# Fitting a minibinder to the UPF0122 protein GXY10_01410

The binder covers a largely helical surface of GXY10_01410, a UPF0122 protein from Bacillota. Leucines and tyrosines lie there among many acidic side chains and a few basic ones.

Target sequence: MNKLDKLEISLLNDYYGSLLTVYQADLIRLYYDDDLSLSEIADIKNITRQAALDVINRGTLKLKEFESKLHLAVKSQSIRKEIQVLMASCDIETSKKLENILRIVDEL

Starting binder, 77 residues: SKVRELYKEVFELLKEDGFNLNEEQEKAFFSIFRLAKRYLKEDELKEFMKEQAKLVKNHNYRVAIRIFKIELLEALQ

Computed backbone of the complex, before any changes:
Amino acid sequence: MNKLDKLEISLLNDYYGSLLTVYQADLIRLYYDDDLSLSEIADIKNITRQAALDVINRGTLKLKEFESKLHLAVKSQSIRKEIQVLMASCDIETSKKLENILRIVDEL
Amino acid sequence: SKVRELYKEVFELLKEDGFNLNEEQEKAFFSIFRLAKRYLKEDELKEFMKEQAKLVKNHNYRVAIRIFKIELLEALQ
Repeated sequence: MNKLDKLEISLLNDYYGSLLTVYQADLIRLYYDDDLSLSEIADIKNITRQAALDVINRGTLKLKEFESKLHLAVKSQSIRKEIQVLMASCDIETSKKLENILRIVDEL
Repeated sequence: SKVRELYKEVFELLKEDGFNLNEEQEKAFFSIFRLAKRYLKEDELKEFMKEQAKLVKNHNYRVAIRIFKIELLEALQ
């Protein structure tokens, strides 16, 4: 798995991790955000490496399934880009309103 | 370690520019630094991190890291 794929999964967990069990989201975070090896995760959680991998893989599949149905990550990122384009060419009053909208999008 | 020394260099550059981070913001900044280090070379990393200080001042921990990941993904494509 290349570096871009890992970063994409990390982002999906930021958007959808609350829809997983706390345990699944935590192991995905340790692996993709904190860059821990499966052995390190297994030691911390007192499980086998294969058990850690199974949890991470099942959670990752659910993250991809959520995005395939909801498209929250891609839509949020697209809206963010459009807002940034508008902010580059608008007056200060409008820019402040767009900043407020941008904060809402970034908190989704 | 070399990672911690590099982080201290980057953080000191922020202090020279007058940036003050509280304890929570420093945790977010270090998390962003670790992620950026995985994807960027050392010289790119210092410049990039100077631009990210506003993220940690303007957003909570999770949002700052999410915005950083979005921007990093865009830069790498």

All the structures and binding effects described here come from computer prediction, not from experiment. Each round makes its swaps in the binder and is compared with the running best.

## Round 1: I67→D, E71→Q

What follows from these two swaps in helix 4?

Result: Predicted binding is greatly reduced. Binder I67 rested against target D106, and E71 formed a salt bridge with target R80, but the variant cannot be placed reliably. An acid beside D106 and the loss of a charge pair could both contribute.

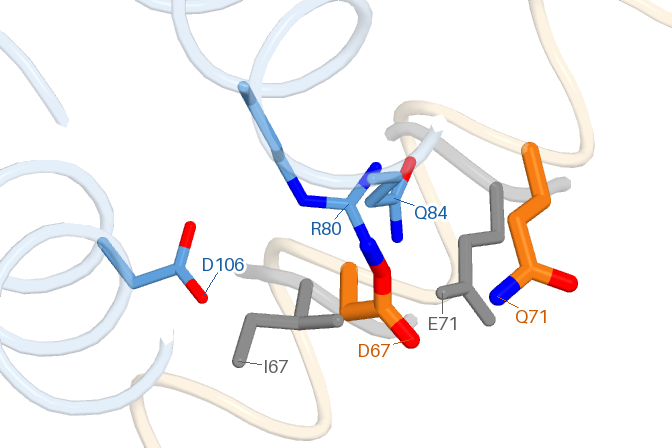
I67→D and E71→Q near target R80 and D106, with old side chains gray, new ones orange and target residues blue. Only one of the repeated predictions is pictured each time, with dashes for its possible hydrogen bonds; the discussion ignores those that don't recur across predictions.

## Round 2: R66→K, E74→A

How does helix 4 fare with a different base and one less acid?

Result: Predicted binding is improved, and this becomes the running best. R66 hydrogen-bonded to the backbones of target D14 and D106 and leaned on Y15. K66 keeps the D106 bond and lies against both D14 and Y15, perhaps because lysine is slimmer. E74 only grazed target K81, and A74 has no lasting contact. Elsewhere, binder Y39 reaches target L7, and N58 bonds to target R103.

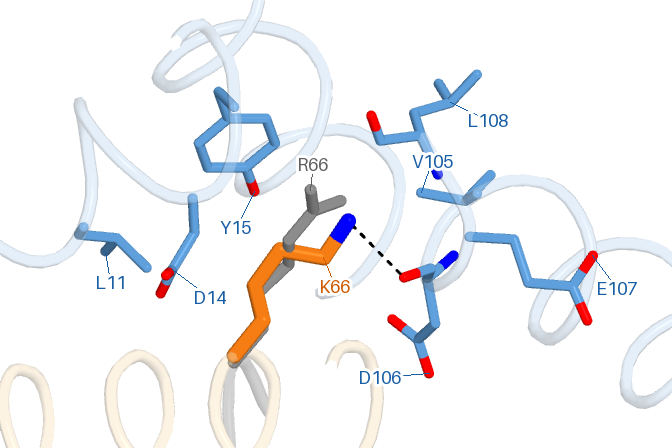
R66→K among target D14, Y15 and D106.

## Round 3: R34→Y, Y39→P

What do a tyrosine and a proline do in helix 2?

Result: The pair is expected to reduce affinity sharply, and no dependable pose emerges. R34 by now only brushed target D34, whereas Y39 lay against target K3 and L7 and bonded to their backbones. Proline cannot supply those bonds and tends to disrupt helices, making it the likelier cause.

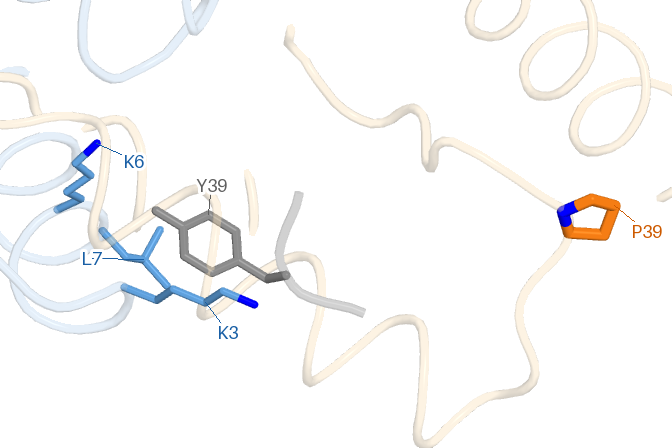
Y39→P near target K3 and L7, with the variant laid onto the earlier design's pose.

## Round 4: V63→A, K66→R, L73→N

What happens when arginine returns with two other helix 4 swaps?

Result: Predicted binding is reduced. A63 hardly reaches target D106, which valine touched. R66 bonds to the backbone of target D14 instead of D106. N73 retains target L7 and L11 but gives up leucine's contacts with L4 and E8. The loss may be shared among all three.

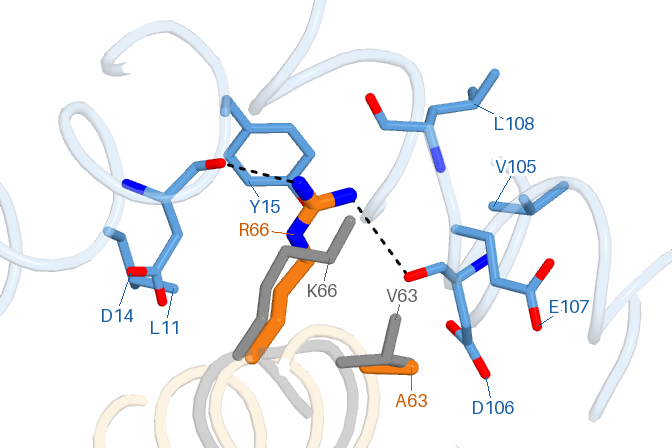
K66→R and V63→A beside target D14, Y15, D106 and E107.

## Round 5: R38→K, I70→K

How does lysine serve at these positions in helices 2 and 4?

Result: Predicted binding is heavily reduced. K38 still bonds to the target backbone but lacks arginine's salt bridge to D35. I70 nestled against target L11 and Q77; K70 adds bonds to Y15, Q77 and D106 but brings its positive charge close to R80. Binder V63 and K66 lose hold of D106, so the new bonds may come at their expense.

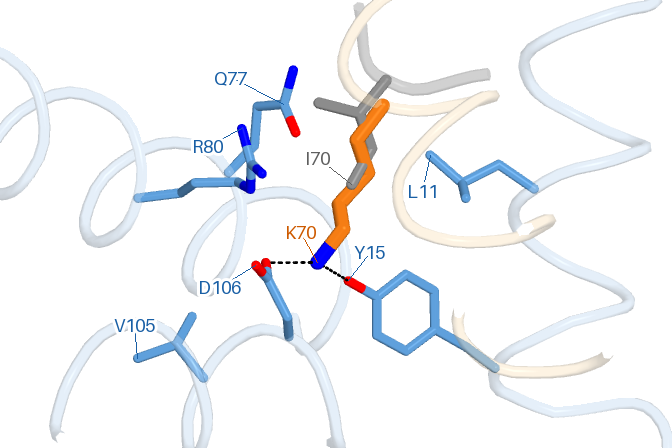
I70→K among target L11, Y15, Q77, R80 and D106.

## Round 6: S31→W, L35→F

What is the effect of two aromatic rings in helix 2?

Result: The swaps are expected to enhance affinity, and both enter the running best. S31 had no stable contact, and L35 merely skimmed target D33. Now W31 lies on D33 and hydrogen-bonds to D34, while F35 covers L7 and D33. The rings seem to fill space that the smaller side chains left open. Binder R62 also gains a bond to the backbone of target E107.

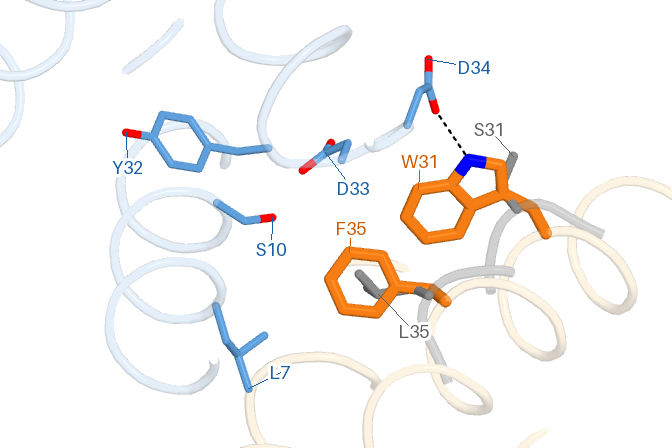
L35→F and S31→W beside target L7, D33 and D34.

## Round 7: I67→V, I70→S

What if two isoleucines in helix 4 shrink?

Result: Predicted binding is essentially unchanged, so the running best stands. V67 keeps the contact with target D106 and adds R80. S70 still touches target L11 and replaces packing against Q77 with hydrogen bonds. Binder W31 loses its bond to target D34 with no evident net cost.

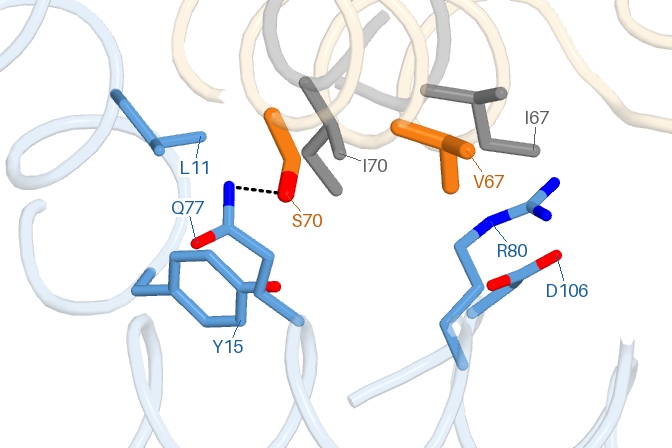
I70→S and I67→V near target L11, Q77, R80 and D106.

## Round 8: R62→K, K66→N

How does the design respond to shorter polar side chains here in helix 4?

Result: Predicted binding is reduced. K62 lacks arginine's bond to the backbone of target E107 and only grazes D14. N66 bonds to target Y15 but loses lysine's bonds to the D106 and L108 backbones. Both swaps apparently loosen the grip on the target's C-terminus.

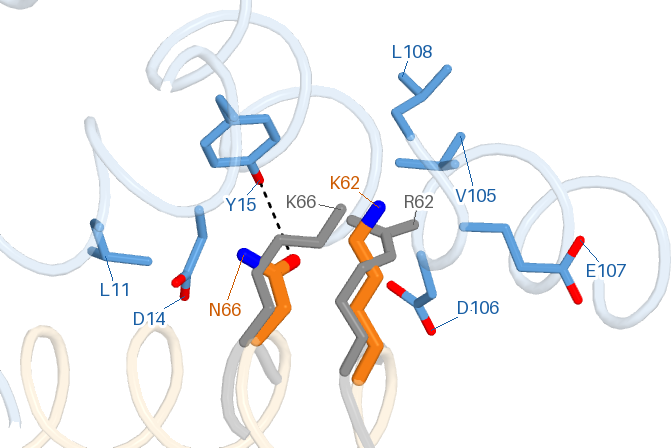
K66→N and R62→K near target Y15 and D106 to L108.

## Round 9: K66→F, K69→P, L73→A

What comes of three nonpolar replacements along helix 4?

Result: A steep drop in affinity is predicted, with no trustworthy pose. Besides K66's backbone bonds and L73's contacts with target L7 and E8, the swaps remove K69's salt bridges to target D14 and D33 and its bond to S10. Proline may also bend the helix, so the causes cannot be separated.

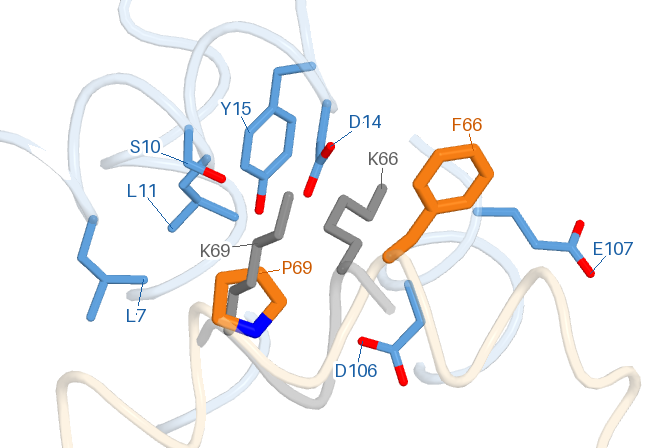
K66→F and K69→P near target S10, D14 and Y15, with the variant laid onto the earlier design's pose.

## Round 10: F35→M, L73→F

What if helix 2 gives up a phenylalanine and helix 4 gains one?

Result: This exchange is expected to reduce affinity. F35 sat against target L7 and D33, while M35 makes only glancing contacts. F73 extends leucine's reach to target L4 and L11, but binder I70 loses L11 and K66 loses its D106 bond. The ring at 73 may crowd its neighbours.

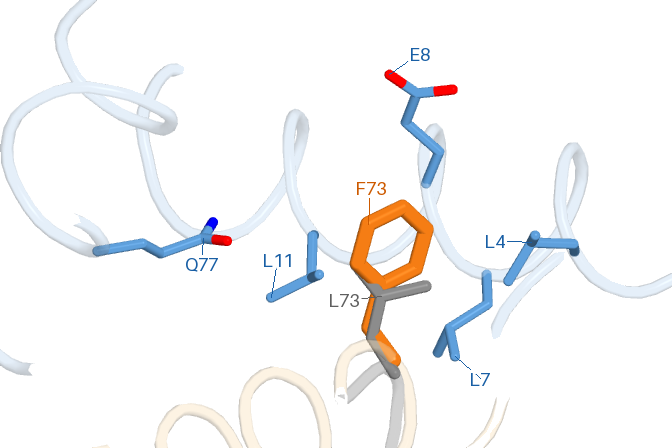
L73→F among target L4, L7, E8 and L11.

## Round 11: F35→Q, K69→R, Q77→A

How do swaps in helix 2, helix 4 and the binder's tail combine?

Result: Predicted binding is reduced by a wide margin. Q35 trades the ring's packing for a bond to the backbone of target D33. R69 preserves both salt bridges but not the bond to target S10. Binder Q77 scarcely met target E8, and A77 makes no lasting contact. The changes at 35 and 69 are the likelier causes.

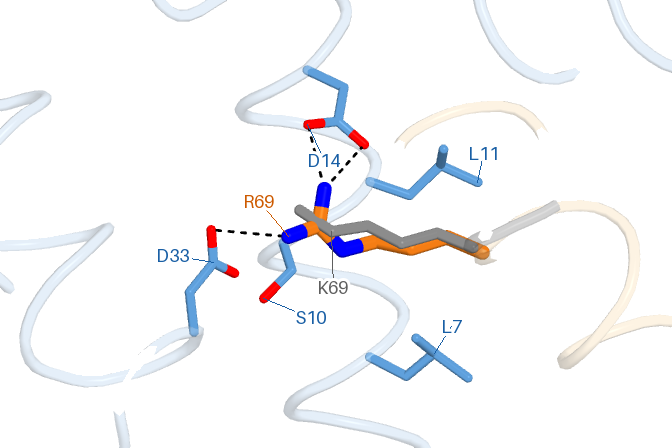
K69→R among target S10, D14 and D33.

## Round 12: I67→K, L73→H

What do polar replacements for these helix 4 residues bring?

Result: Predicted binding is reduced. K67 adds a salt bridge to target D106 but sits near the like charge of R80. H73 touches more of the target's leucines than L73 did and bonds to E8. Binder R62 and V63, however, lose their contacts with the target's C-terminus, which may outweigh those gains.

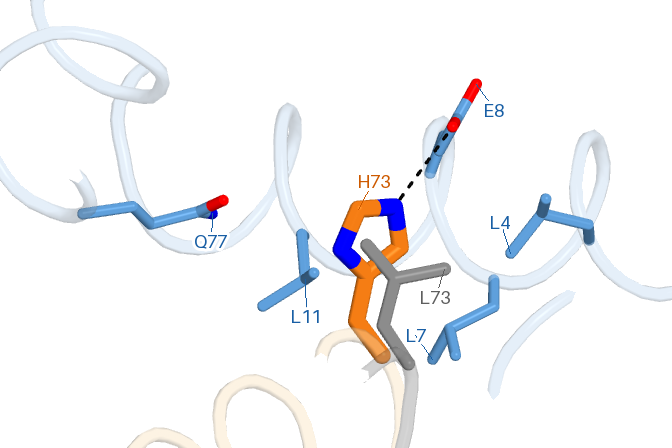
L73→H among target L4, L7, E8 and L11.

## Round 13: V63→T, I67→V

How does helix 4 take two swaps that keep a branched shape?

Result: Predicted binding is about the same, and neither swap is kept. T63 touches target D106 and E107 as valine did, and V67 takes over isoleucine's contact with D106. Similar shapes seem to suffice, although binder R62's bond to target E107 disappears.

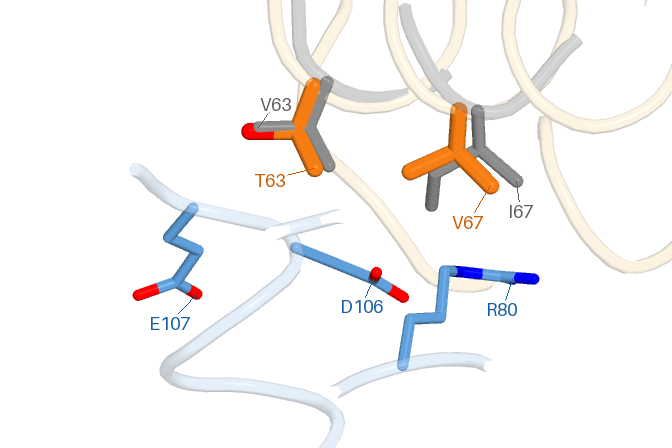
V63→T and I67→V beside target D106 and E107.

## Round 14: I65→P, K66→V

What follows from changing two neighbours in helix 4?

Result: The pair is expected to reduce affinity severely. P65, like I65, just brushes target D14, but it may distort the helix. V66 touches target L11, D14 and Y15 yet has no amine to bond with the D106 and L108 backbones. Binder R62 and V63 also let go of that end of the target.

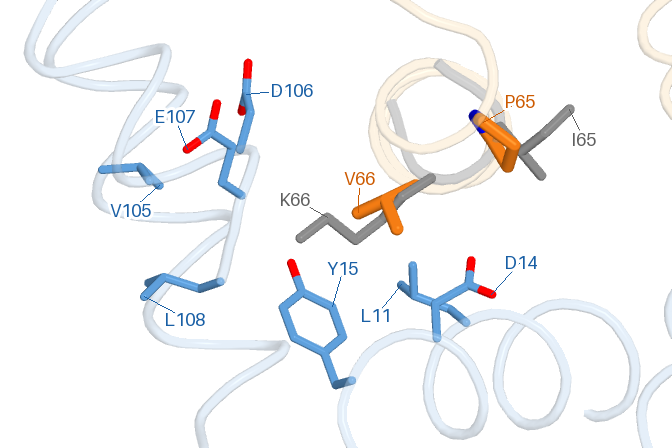
K66→V and I65→P near target L11, D14, Y15 and D106.

## Round 15: E12→R, Q52→G, I70→S

What is the effect of one swap each in helices 1, 3 and 4?

Result: Predicted binding is practically unchanged, and the running best stays. Binder positions 12 and 52 make no lasting contact before or after. S70 keeps target L11 but not Q77, again suggesting that this position can do without bulk.

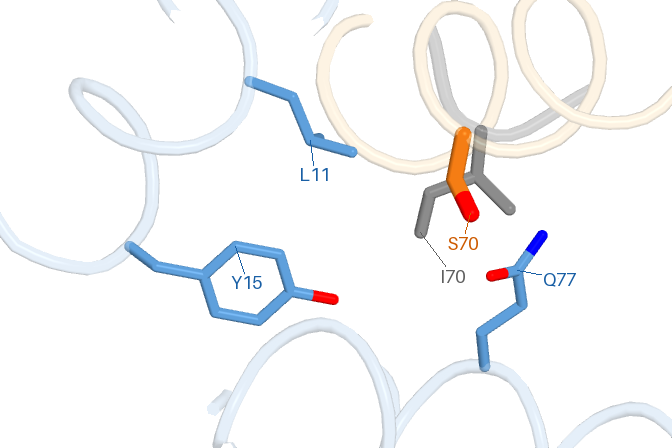
I70→S near target L11, Y15 and Q77.

## Round 16: K69→F, L72→I

How does helix 4 fare with a ring and a leucine isomer?

Result: Predicted binding is drastically reduced, and the pose becomes uncertain. L72 touched target L7, and isoleucine is a modest change. Phenylalanine cannot reproduce K69's bonds to target S10, D14 and D33, which is probably the greater loss.

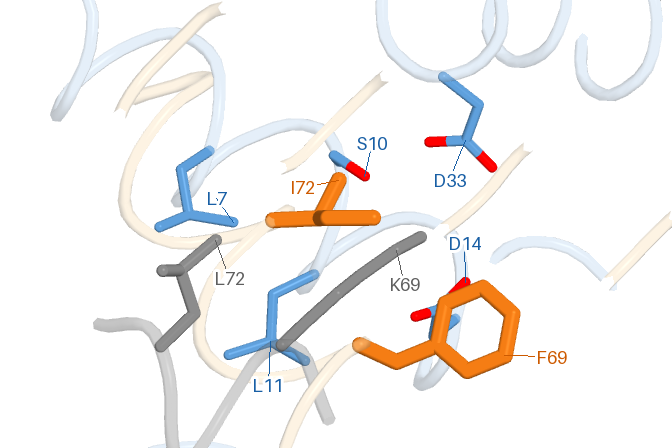
K69→F and L72→I near target L7, D14 and D33, with the variant laid onto the earlier design's pose.

## Round 17: R4→E, W31→F, I67→V

What happens with a charge reversal in helix 1 and smaller side chains in helices 2 and 4?

Result: Predicted binding is improved, and all three swaps are kept. Binder position 4 stays clear of the interface. F31 remains on target D33 without tryptophan's bond to D34, V67 still touches D106, and binder F35 now reaches target S10. These small shifts do not clearly explain the gain.

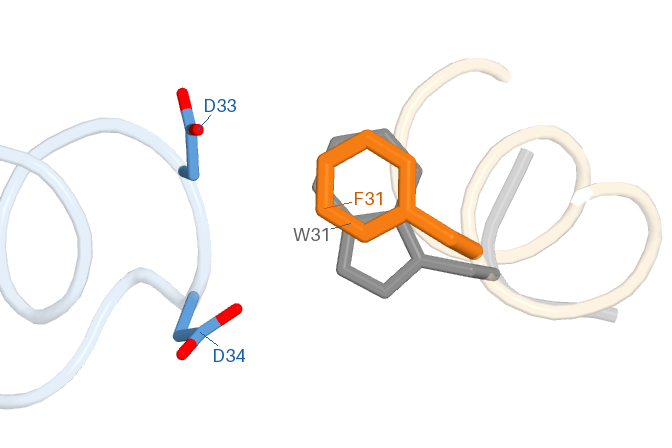
W31→F beside target D33 and D34.

## The best design

Round 17 gives the best design overall, with predicted binding greatly improved over the start and a confidently modelled interface. It carries R4→E, S31→F, L35→F, R66→K, I67→V and E74→A.

Final binder: SKVEELYKEVFELLKEDGFNLNEEQEKAFFFIFRFAKRYLKEDELKEFMKEQAKLVKNHNYRVAIKVFKIELLAALQ

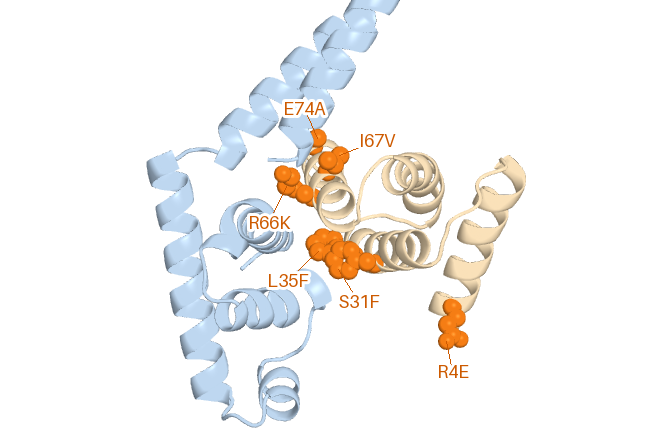
The whole final complex, with the target pale blue, the binder pale orange and side chains that differ from the start as orange spheres.

## What this target wants

Since swaps always came in groups, these preferences are inferences. The predictions favor two lysines in the binder's helix 4: K69 between target S10, D14 and D33, and K66 reaching the backbone of the target's C-terminus. Even arginine appeared in poorer designs when swapped in for either.

In helix 2, they favor aromatic rings at 31 and 35, over target D33 and L7, with R38 and Y39 retained to bond to the target backbone. Binder L72, L73 and L76 cover the target's leucines, and E71 pairs with target R80. Binder positions 63 and 67 suit uncharged, branched side chains, while 70 accepts isoleucine or serine.

The predictions argue against proline in the contacting helices, charges at 67 or 70 near target R80 and D106, and replacing L73. New bonds offer little when they come with a weaker hold on target D106 to L108.